# Mutating a three-helix minibinder against a PilZ domain protein

A methionine in a loop, three residues along from a phenylalanine, is the most distinctive residue of this site, which also includes strands bearing a mix of aliphatic and charged side chains. The target is a type IV pilus assembly PilZ domain protein from Candidatus Omnitrophota, possibly just one domain of it.

Target sequence: MPRIKTHVPIRYKKLHGGESSEGCGSLSKNISTGGIHFRTNEFISMASRLILEIDLPMLNKPIRAISKVAWIRKAGSSDDYEVGNQFLEISKKDKALLSEYVDSVSLYNNEGTTPTEKK

Starting binder, 68 residues: NLRELREAAEDERFEVKVEKYEVEDKINSSPEVQVYQYLMEIRKYIGKDDYKMARILLKELEKFLKKQ

This is the structural model for those sequences.
Amino acid sequence: MPRIKTHVPIRYKKLHGGESSEGCGSLSKNISTGGIHFRTNEFISMASRLILEIDLPMLNKPIRAISKVAWIRKAGSSDDYEVGNQFLEISKKDKALLSEYVDSVSLYNNEGTTPTEKK
Amino acid sequence: NLRELREAAEDERFEVKVEKYEVEDKINSSPEVQVYQYLMEIRKYIGKDDYKMARILLKELEKFLKKQ
């Protein structure tokens, strides 16, 4: 599963014991069809489950997923944390949209991606 | 129309999954287990000489215990 560097807005809230009904806003660091890495200004315990809303740039509404926090690291220069998430549930439609986005960014980042031909 | 019906069904299925995981978290989450998890994580970071993370975890454990 390709993982691309992209900074898309996300909102998350904790599935159990959540503090905000609107969720916390953040930006992704990278994303794949199986997971998302984002930065946050709060600690999230490992194995926490989150409801994610991910604002892909070509869509009018966010895609939604349930994820598990797989790892957390403190960002070295601040009180920020980096959180790695594994998707547990995502609808077929939203996964297709995410896959299309990941593919489009992968093609854009590969500037040498031109039709092959002899000469 | 048919597309709207399919999308509504997918949204309903997603909400059912949210409820399922909420139930699982309640069943598998006890204060004693959570304290144990915090202590194991604190011990891990101390073993790595990452005292900043260990201190953060101690503060979170304190907050958790105050809510009990």

All the structures and binding effects here are computed predictions rather than measurements. Each round mutates the best design so far, called the reference, and is compared with it.

## Round 1: E10Q

E10Q removes a negative charge from the binder's first helix. The starting design has no reliable placement on the target, so E10 has no known partners. The mutation is predicted to be harmful. The mutant cannot be placed either, leaving no contacts to explain why.

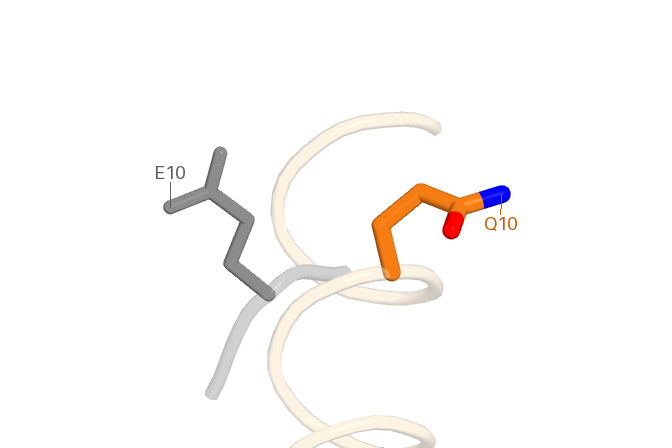
E10Q, with the old binder laid onto the new pose and no target residue near enough to draw; close-ups show old side chains in gray, new ones in orange and target residues in blue. The close-ups each come from a single predicted structure, whose polar contacts are dashed; the discussion ignores those that don't recur across predictions.

## Round 2: F14D and Y45W

Two binder aromatics with no assignable contacts change together: F14 in helix 1 becomes a small acid, and Y45 in helix 2 becomes tryptophan. The pair is computed to be unfavorable. The binding mode stays uncertain, and neither mutation can be blamed alone.

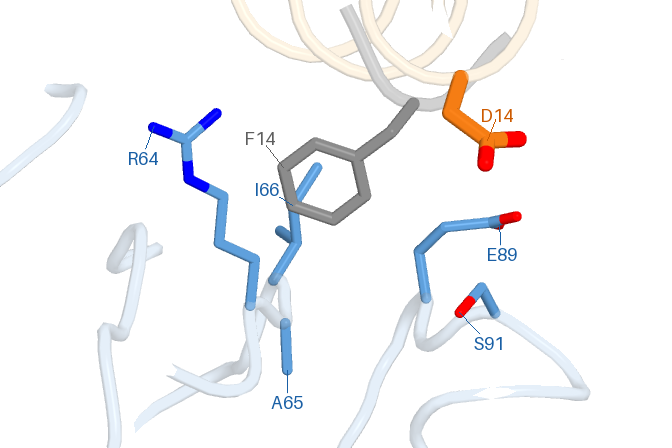
F14D with target residues R64, A65, I66, E89 and S91.

## Round 3: E10S

Binder E10, still without a defined partner, becomes a short, neutral serine. The result is a predicted loss. Both neutral replacements fare worse than glutamate, which may mean the charge matters, but there is no dependable structure to check that against.

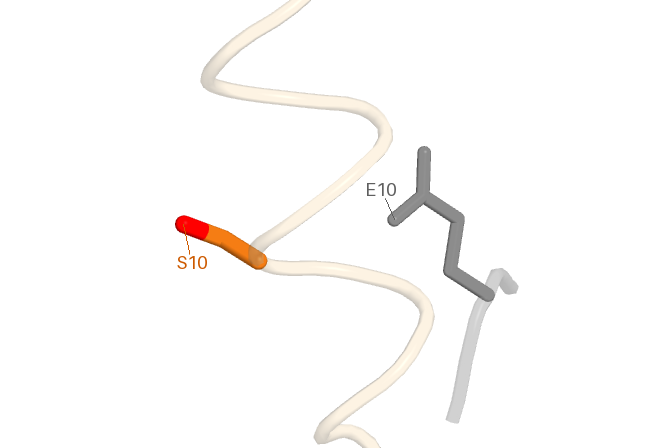
E10S, with the old binder overlaid on the new pose and no target residue within drawing range.

## Round 4: E10K, F14Y and K17Q

On the same unplaced binder, E10K reverses a charge, F14Y adds a hydroxyl and K17Q removes a positive charge. Together they are predicted to be harmful. No clear pose emerges to separate their effects, and the starting design remains the reference.

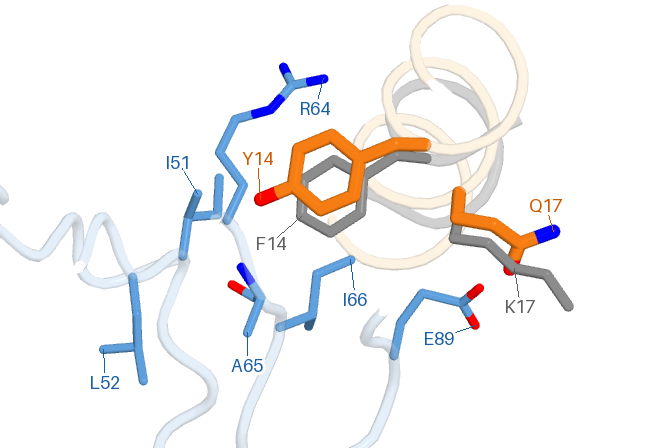
F14Y and K17Q with target residues I51, L52, R64, A65, I66 and E89.

## Round 5: E22A

E22A trims a helix 1 glutamate, whose contacts are unknown, to a methyl group. It is predicted to be helpful and is carried forward. The binder now has a definable pose, with A22 just grazing target L15. Alanine favors helices and probably suits a leucine neighbor better than a carboxylate does, so the benefit may come more from removing the acid than from new packing.

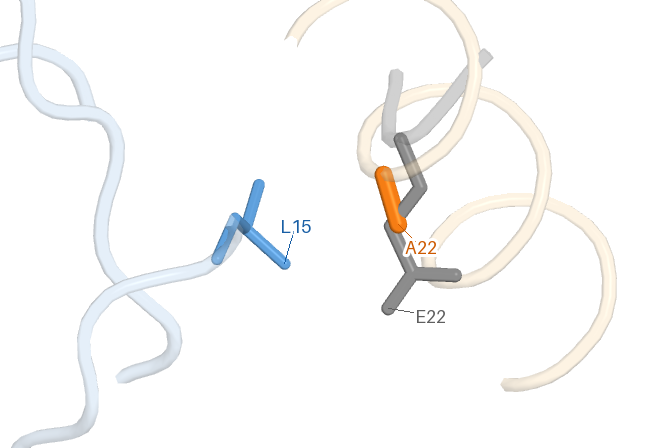
E22A beside target L15.

## Round 6: E4N, E41M and I56V

Each binder helix takes one mutation. In the reference, E4 has no consistent partner, E41 rests against the target's loop methionine, M46, and I56 lies on target K74 and Y81. The combination is computed to be unfavorable. The binder no longer settles into a reliable pose, so contacts cannot identify the cause.

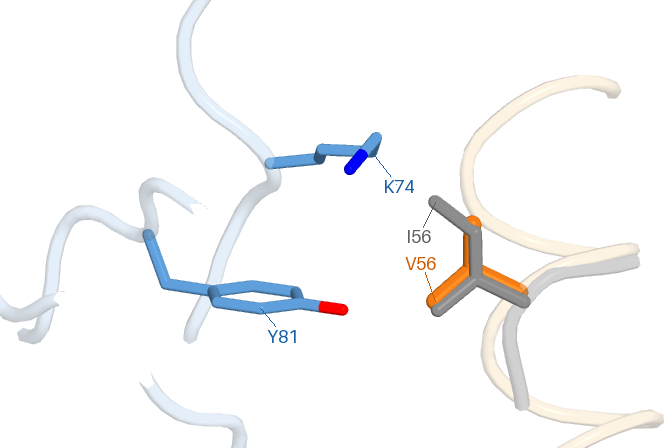
I56V, from the triple mutant, with target K74 and Y81.

## Round 7: I56V

I56V alone shortens the helix 3 side chain that touches target K74 and Y81. This is predicted to be harmless, and the reference stays as it is. V56 keeps K74 and lets go of Y81. That points to E4N, E41M or a combined effect as the source of round 6's predicted loss.

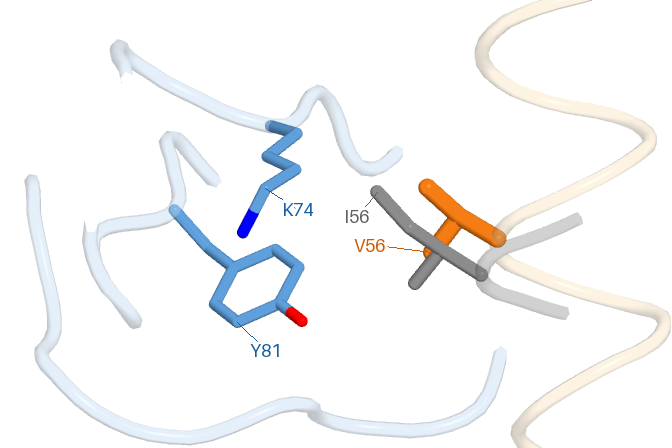
I56V alone with target K74 and Y81.

## Round 8: K26R

Binder K26, which makes no lasting target contact in this reference, becomes arginine. The swap is computed to be neutral and is not kept. R26 finds no steady partner either, and the charge is unchanged, so the target probably sees little difference.

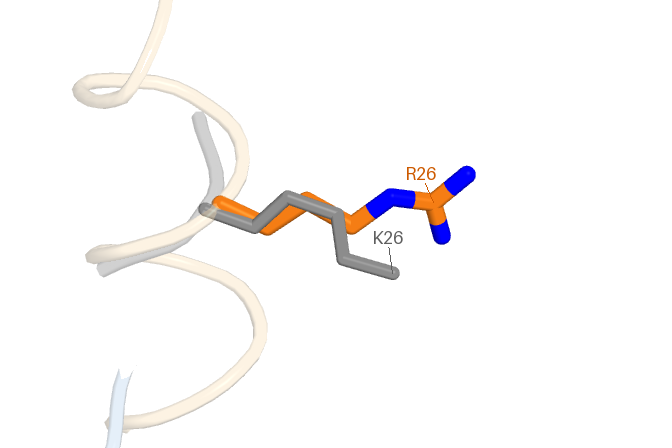
K26R, with no target residue close enough to show.

## Round 9: I56D

I56D puts an acid in place of the isoleucine lying against target K74 and Y81. There is neither a predicted gain nor a loss, and I56 stays. Like valine, aspartate touches only K74. Since such different side chains are tolerated, the contact with Y81 appears to contribute little in this reference.

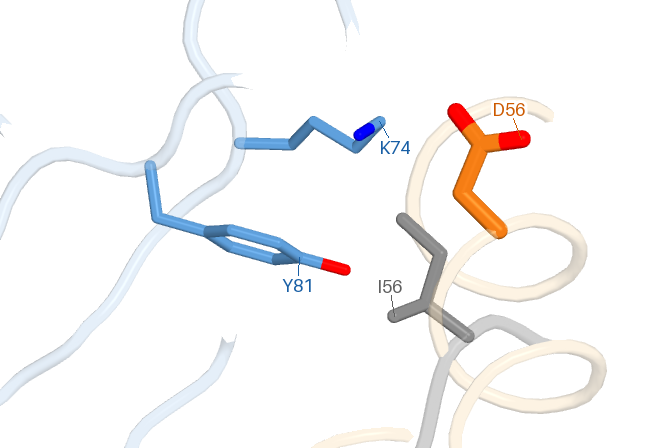
I56D with target K74 and Y81.

## Round 10: E7Q

Binder E7 forms a salt bridge with target K93, and E7Q removes its charge while preserving its shape. The mutation is predicted to be harmless but is not adopted. Q7 lies against K93 and hydrogen bonds to it, which plausibly makes up for the ion pair.

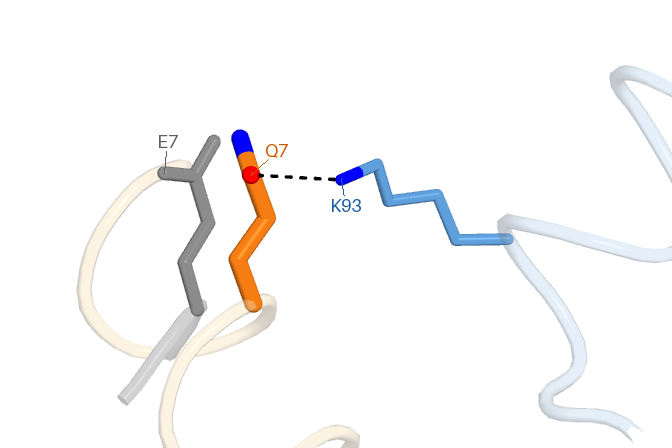
E7Q with target K93.

## Round 11: F14N

The ring of binder F14 covers target R64, A65 and I66, and F14N replaces it with a small polar amide. The predicted loss is large. The mutant has no trustworthy pose. A likely reason is that asparagine cannot cover the nonpolar surface formed by A65, I66 and the aliphatic stem of R64.

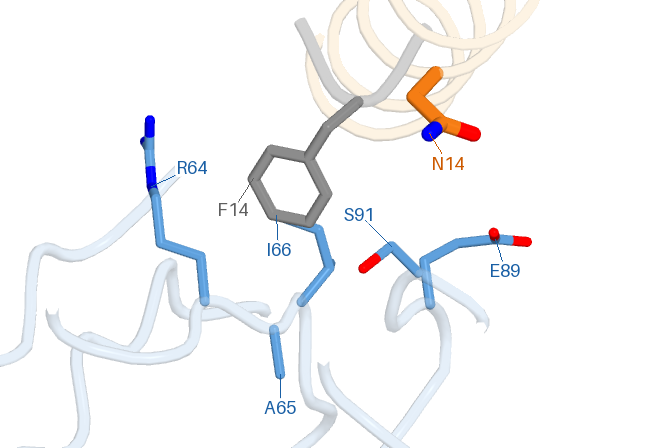
F14N with target residues R64, A65, I66, E89 and S91.

## Round 12: D25E, E41D and L57G

One binder acid lengthens, another shortens, and a leucine loses its side chain. Beforehand, D25 touches target H16 and forms a salt bridge with R49, E41 leans on target M46, and L57 sits against target F43. The set is computed to be strongly favorable and becomes the reference.

E25 only brushes target L15, H16, A47 and R49, and G57 has no steady contact. D41, however, nestles against target S45 and M46, hydrogen bonding to S45 and the M46 backbone, while binder K44 and Y45 also reach M46. Removing the leucine may let helix 2 settle onto this loop, but the round does not isolate any one mutation.

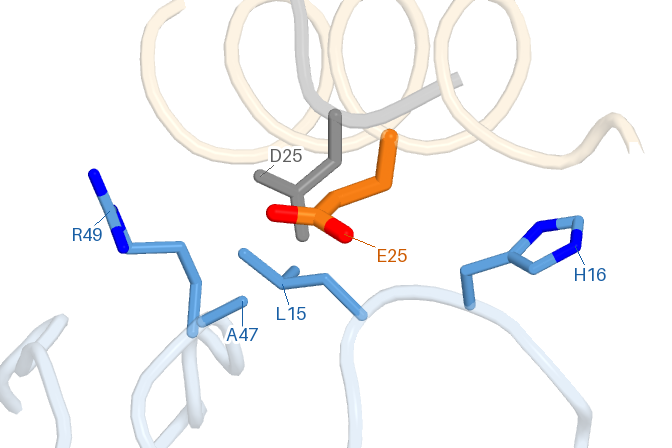
D25E with target residues L15, H16, A47 and R49.

## Round 13: D41E

D41E restores the longer acid where the binder hydrogen bonds to target S45 and the M46 backbone. It is predicted to be harmless, and the reference keeps D41. E41 makes the same contacts; elsewhere, binder I56 gains target F43 and binder Y45 loses a hydrogen bond to the backbone of target I72. Either acid evidently fits, so shortening this one is unlikely to explain round 12.

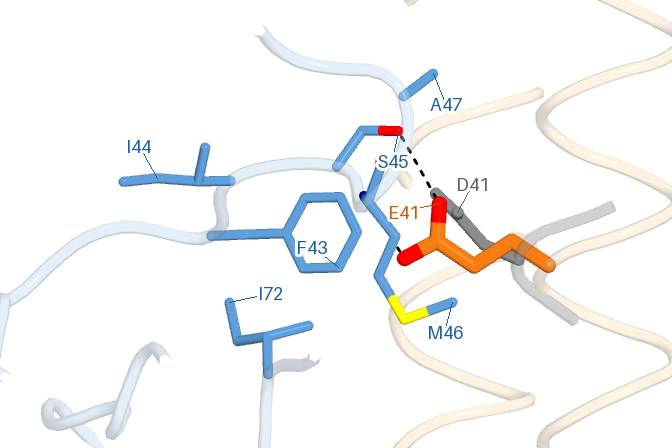
D41E with target residues F43 through A47 and I72.

## Round 14: K17L and D41E

D41E, at the target's S45 and M46, now comes with K17L, which replaces a lysine that lies along target E89 and forms a salt bridge with it. The outcome is a predicted gain, and both mutations are carried forward.

L17 still lies on E89, and E41 keeps the loop hydrogen bonds. The shifts at binder I56 and Y45 recur, and binder Y21 leaves target L15. Because D41E alone is neutral, K17L is the likely contributor. Exposed salt bridges are often worth little, and leucine may offer better nonpolar packing one turn from binder F14.

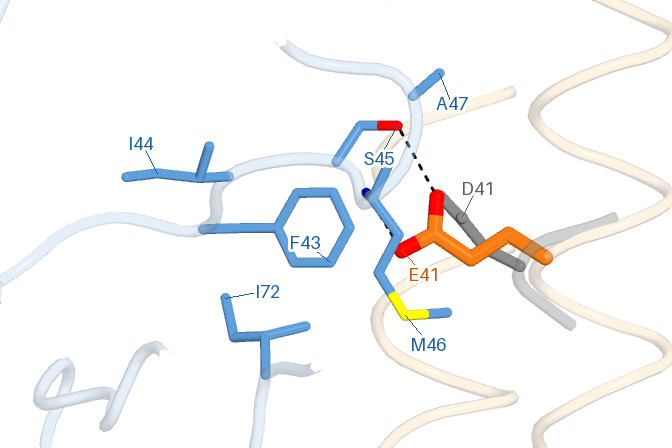
D41E, from the double mutant, with target residues F43 through A47 and I72.

## Round 15: E25D

Binder E25, now resting on target L15 and H16, reverts to aspartate. This is computed to be favorable and gives a new reference. D25 retains both neighbors and adds hydrogen bonds to the backbone of target H16, G17 and G18. Binder A22, Q34 and Y45 also gain contacts with target L15, G17 and I72, respectively. The shorter acid probably holds its carboxylate at a better distance from this glycine-rich turn, letting the helices draw closer.

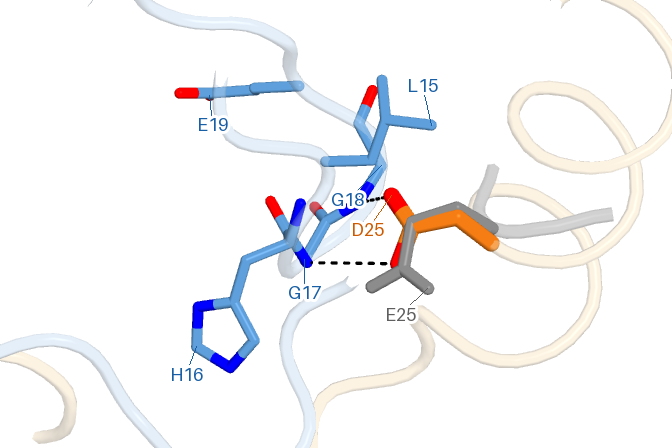
E25D with target residues L15, H16, G17, G18 and E19.

## Round 16: E41Q and I56V

E41Q neutralizes the acid bonded to target S45 and the M46 backbone, and I56V shortens a residue now touching target F43, K74 and Y81. The pair is predicted to be very harmful.

Q41 still touches M46 but loses the hydrogen bonds, and V56 loses K74. Binder D25 also comes away from target L15 and H16, and new contacts by binder Y21, E24 and Y45 evidently do not compensate. E41Q is the likelier cause, since an amide accepts hydrogen bonds less strongly than a carboxylate. Still, I56V alone is known to be tolerated only in an earlier reference.

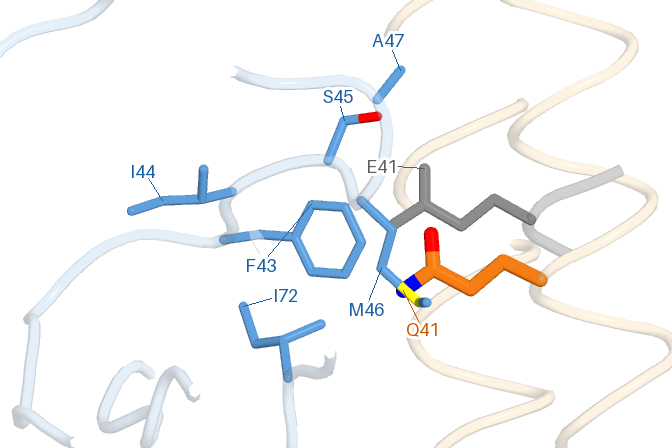
E41Q with target residues F43 through A47 and I72.

## Round 17: F14M

F14M exchanges the binder ring covering target I51, R64, A65 and I66 for a flexible thioether. The change is computed to be neutral, so F14 stays. M14 touches target R64, I66 and E89. Binder E10 picks up target S91, while binder D11 loses its salt bridge to R64 and A22 loses target L15. Set beside F14N, this suggests that the position needs nonpolar bulk more than aromaticity.

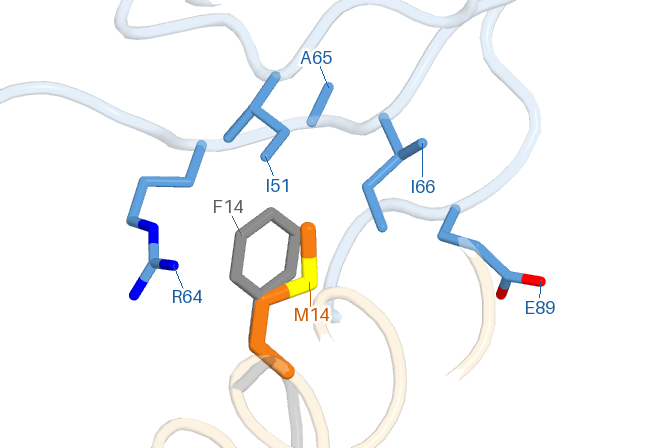
F14M with target residues I51, R64, A65, I66 and E89.

## Round 18: K26A, Q34D and K52W

Binder K26 and Q34 touch the target's turn at G18 and G17, respectively, and binder K52 lies against target K74. Changing them to alanine, aspartate and tryptophan brings a large predicted loss.

A26 scarcely reaches target H16, D34 has no stable partner, and W52 lies on target K74 and G76. Binder D25 pairs with target R49, giving up L15 and its bond to the H16 backbone. A looser hold on the turn is a plausible explanation, though the three effects cannot be separated.

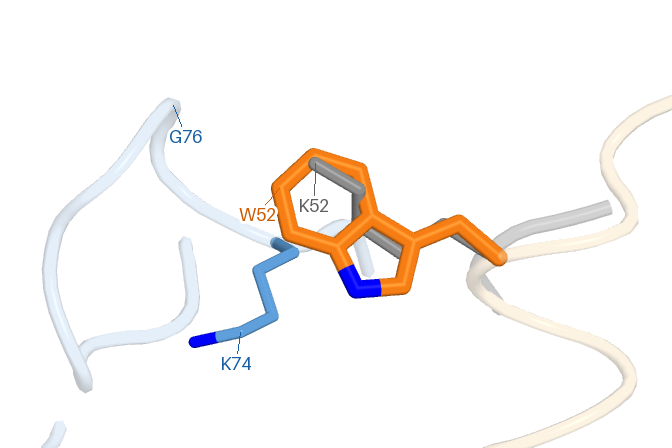
K52W with target K74 and G76.

## Round 19: F14L, V18L and Q34N

Binder F14 and V18, which share target I51 and I66, both become leucine, and Q34, on target G17, shortens to asparagine. The trio is computed to be strongly unfavorable. No dependable pose remains to show why. The leucines may fit the nonpolar patch poorly, or the shorter amide may fall short of the turn.

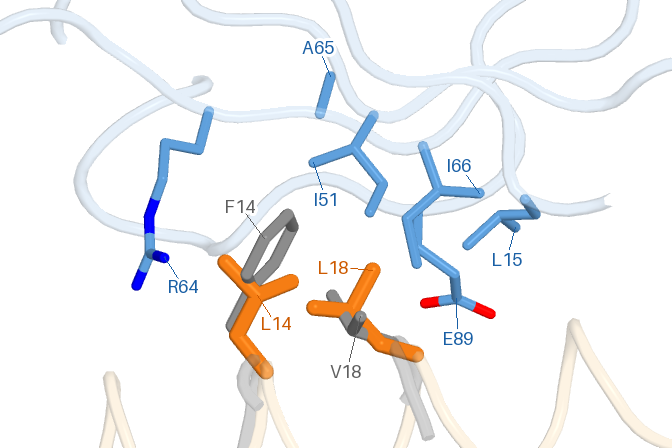
F14L and V18L with target residues L15, I51, R64, A65, I66 and E89.

## The final design: K17L, E22A and L57G

The best design is the reference from round 15: NLRELREAAEDERFEVLVEKYAVEDKINSSPEVQVYQYLMEIRKYIGKDDYKMARIGLKELEKFLKKQ

It represents a large predicted gain over the start and has a confidently modelled interface. Positions 25 and 41 are back to their original residues, so L57G is all that survives of round 12, although it is never tested alone.

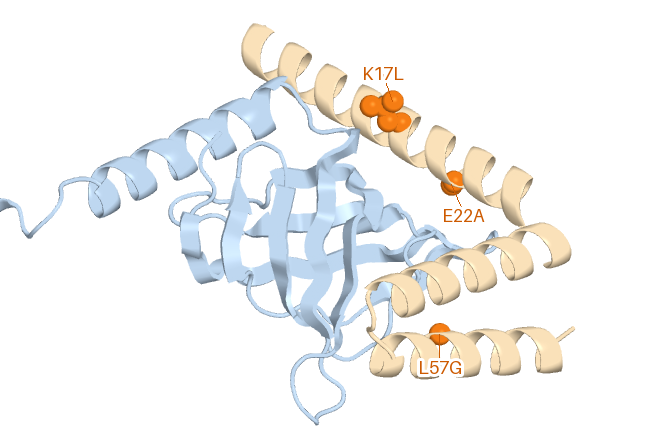
The final complex, with the target in pale blue, the binder in pale orange and side chains that differ from the start as orange spheres.

## What this target wants from a binder

The predictions favor a nonpolar face on helix 1 against the target's I51, A65 and I66. Binder position 14 needs a sizable hydrophobe, phenylalanine or methionine, with V18 alongside. Leucine is preferred to lysine at 17, and alanine to glutamate at 22, next to target L15. Around this core, binder Y21 hydrogen bonds to target E89, and binder D11 and E15 pair with target R64, though none of these three is tested by mutation.

They also favor two acids that reach the target's backbone. Aspartate suits binder position 25, facing the turn from H16 to G18, with binder K26 and Q34 touching the same turn. Either aspartate or glutamate suits position 41, facing S45 and M46, while binder K44 and Y45 flank that methionine. Helix 3 meets target F43, K74 and Y81 through M53 and I56, with glycine at 57. Binder positions 7 and 56 look tolerant, at least in the earlier reference where they are varied singly.

The clearest thing to avoid is a small polar residue at binder position 14. Replacing E10 is also a predicted loss in the starting design. On the weaker evidence of combined mutations, the predictions disfavor removing the charge at 41, shortening Q34, or putting leucine at both 14 and 18.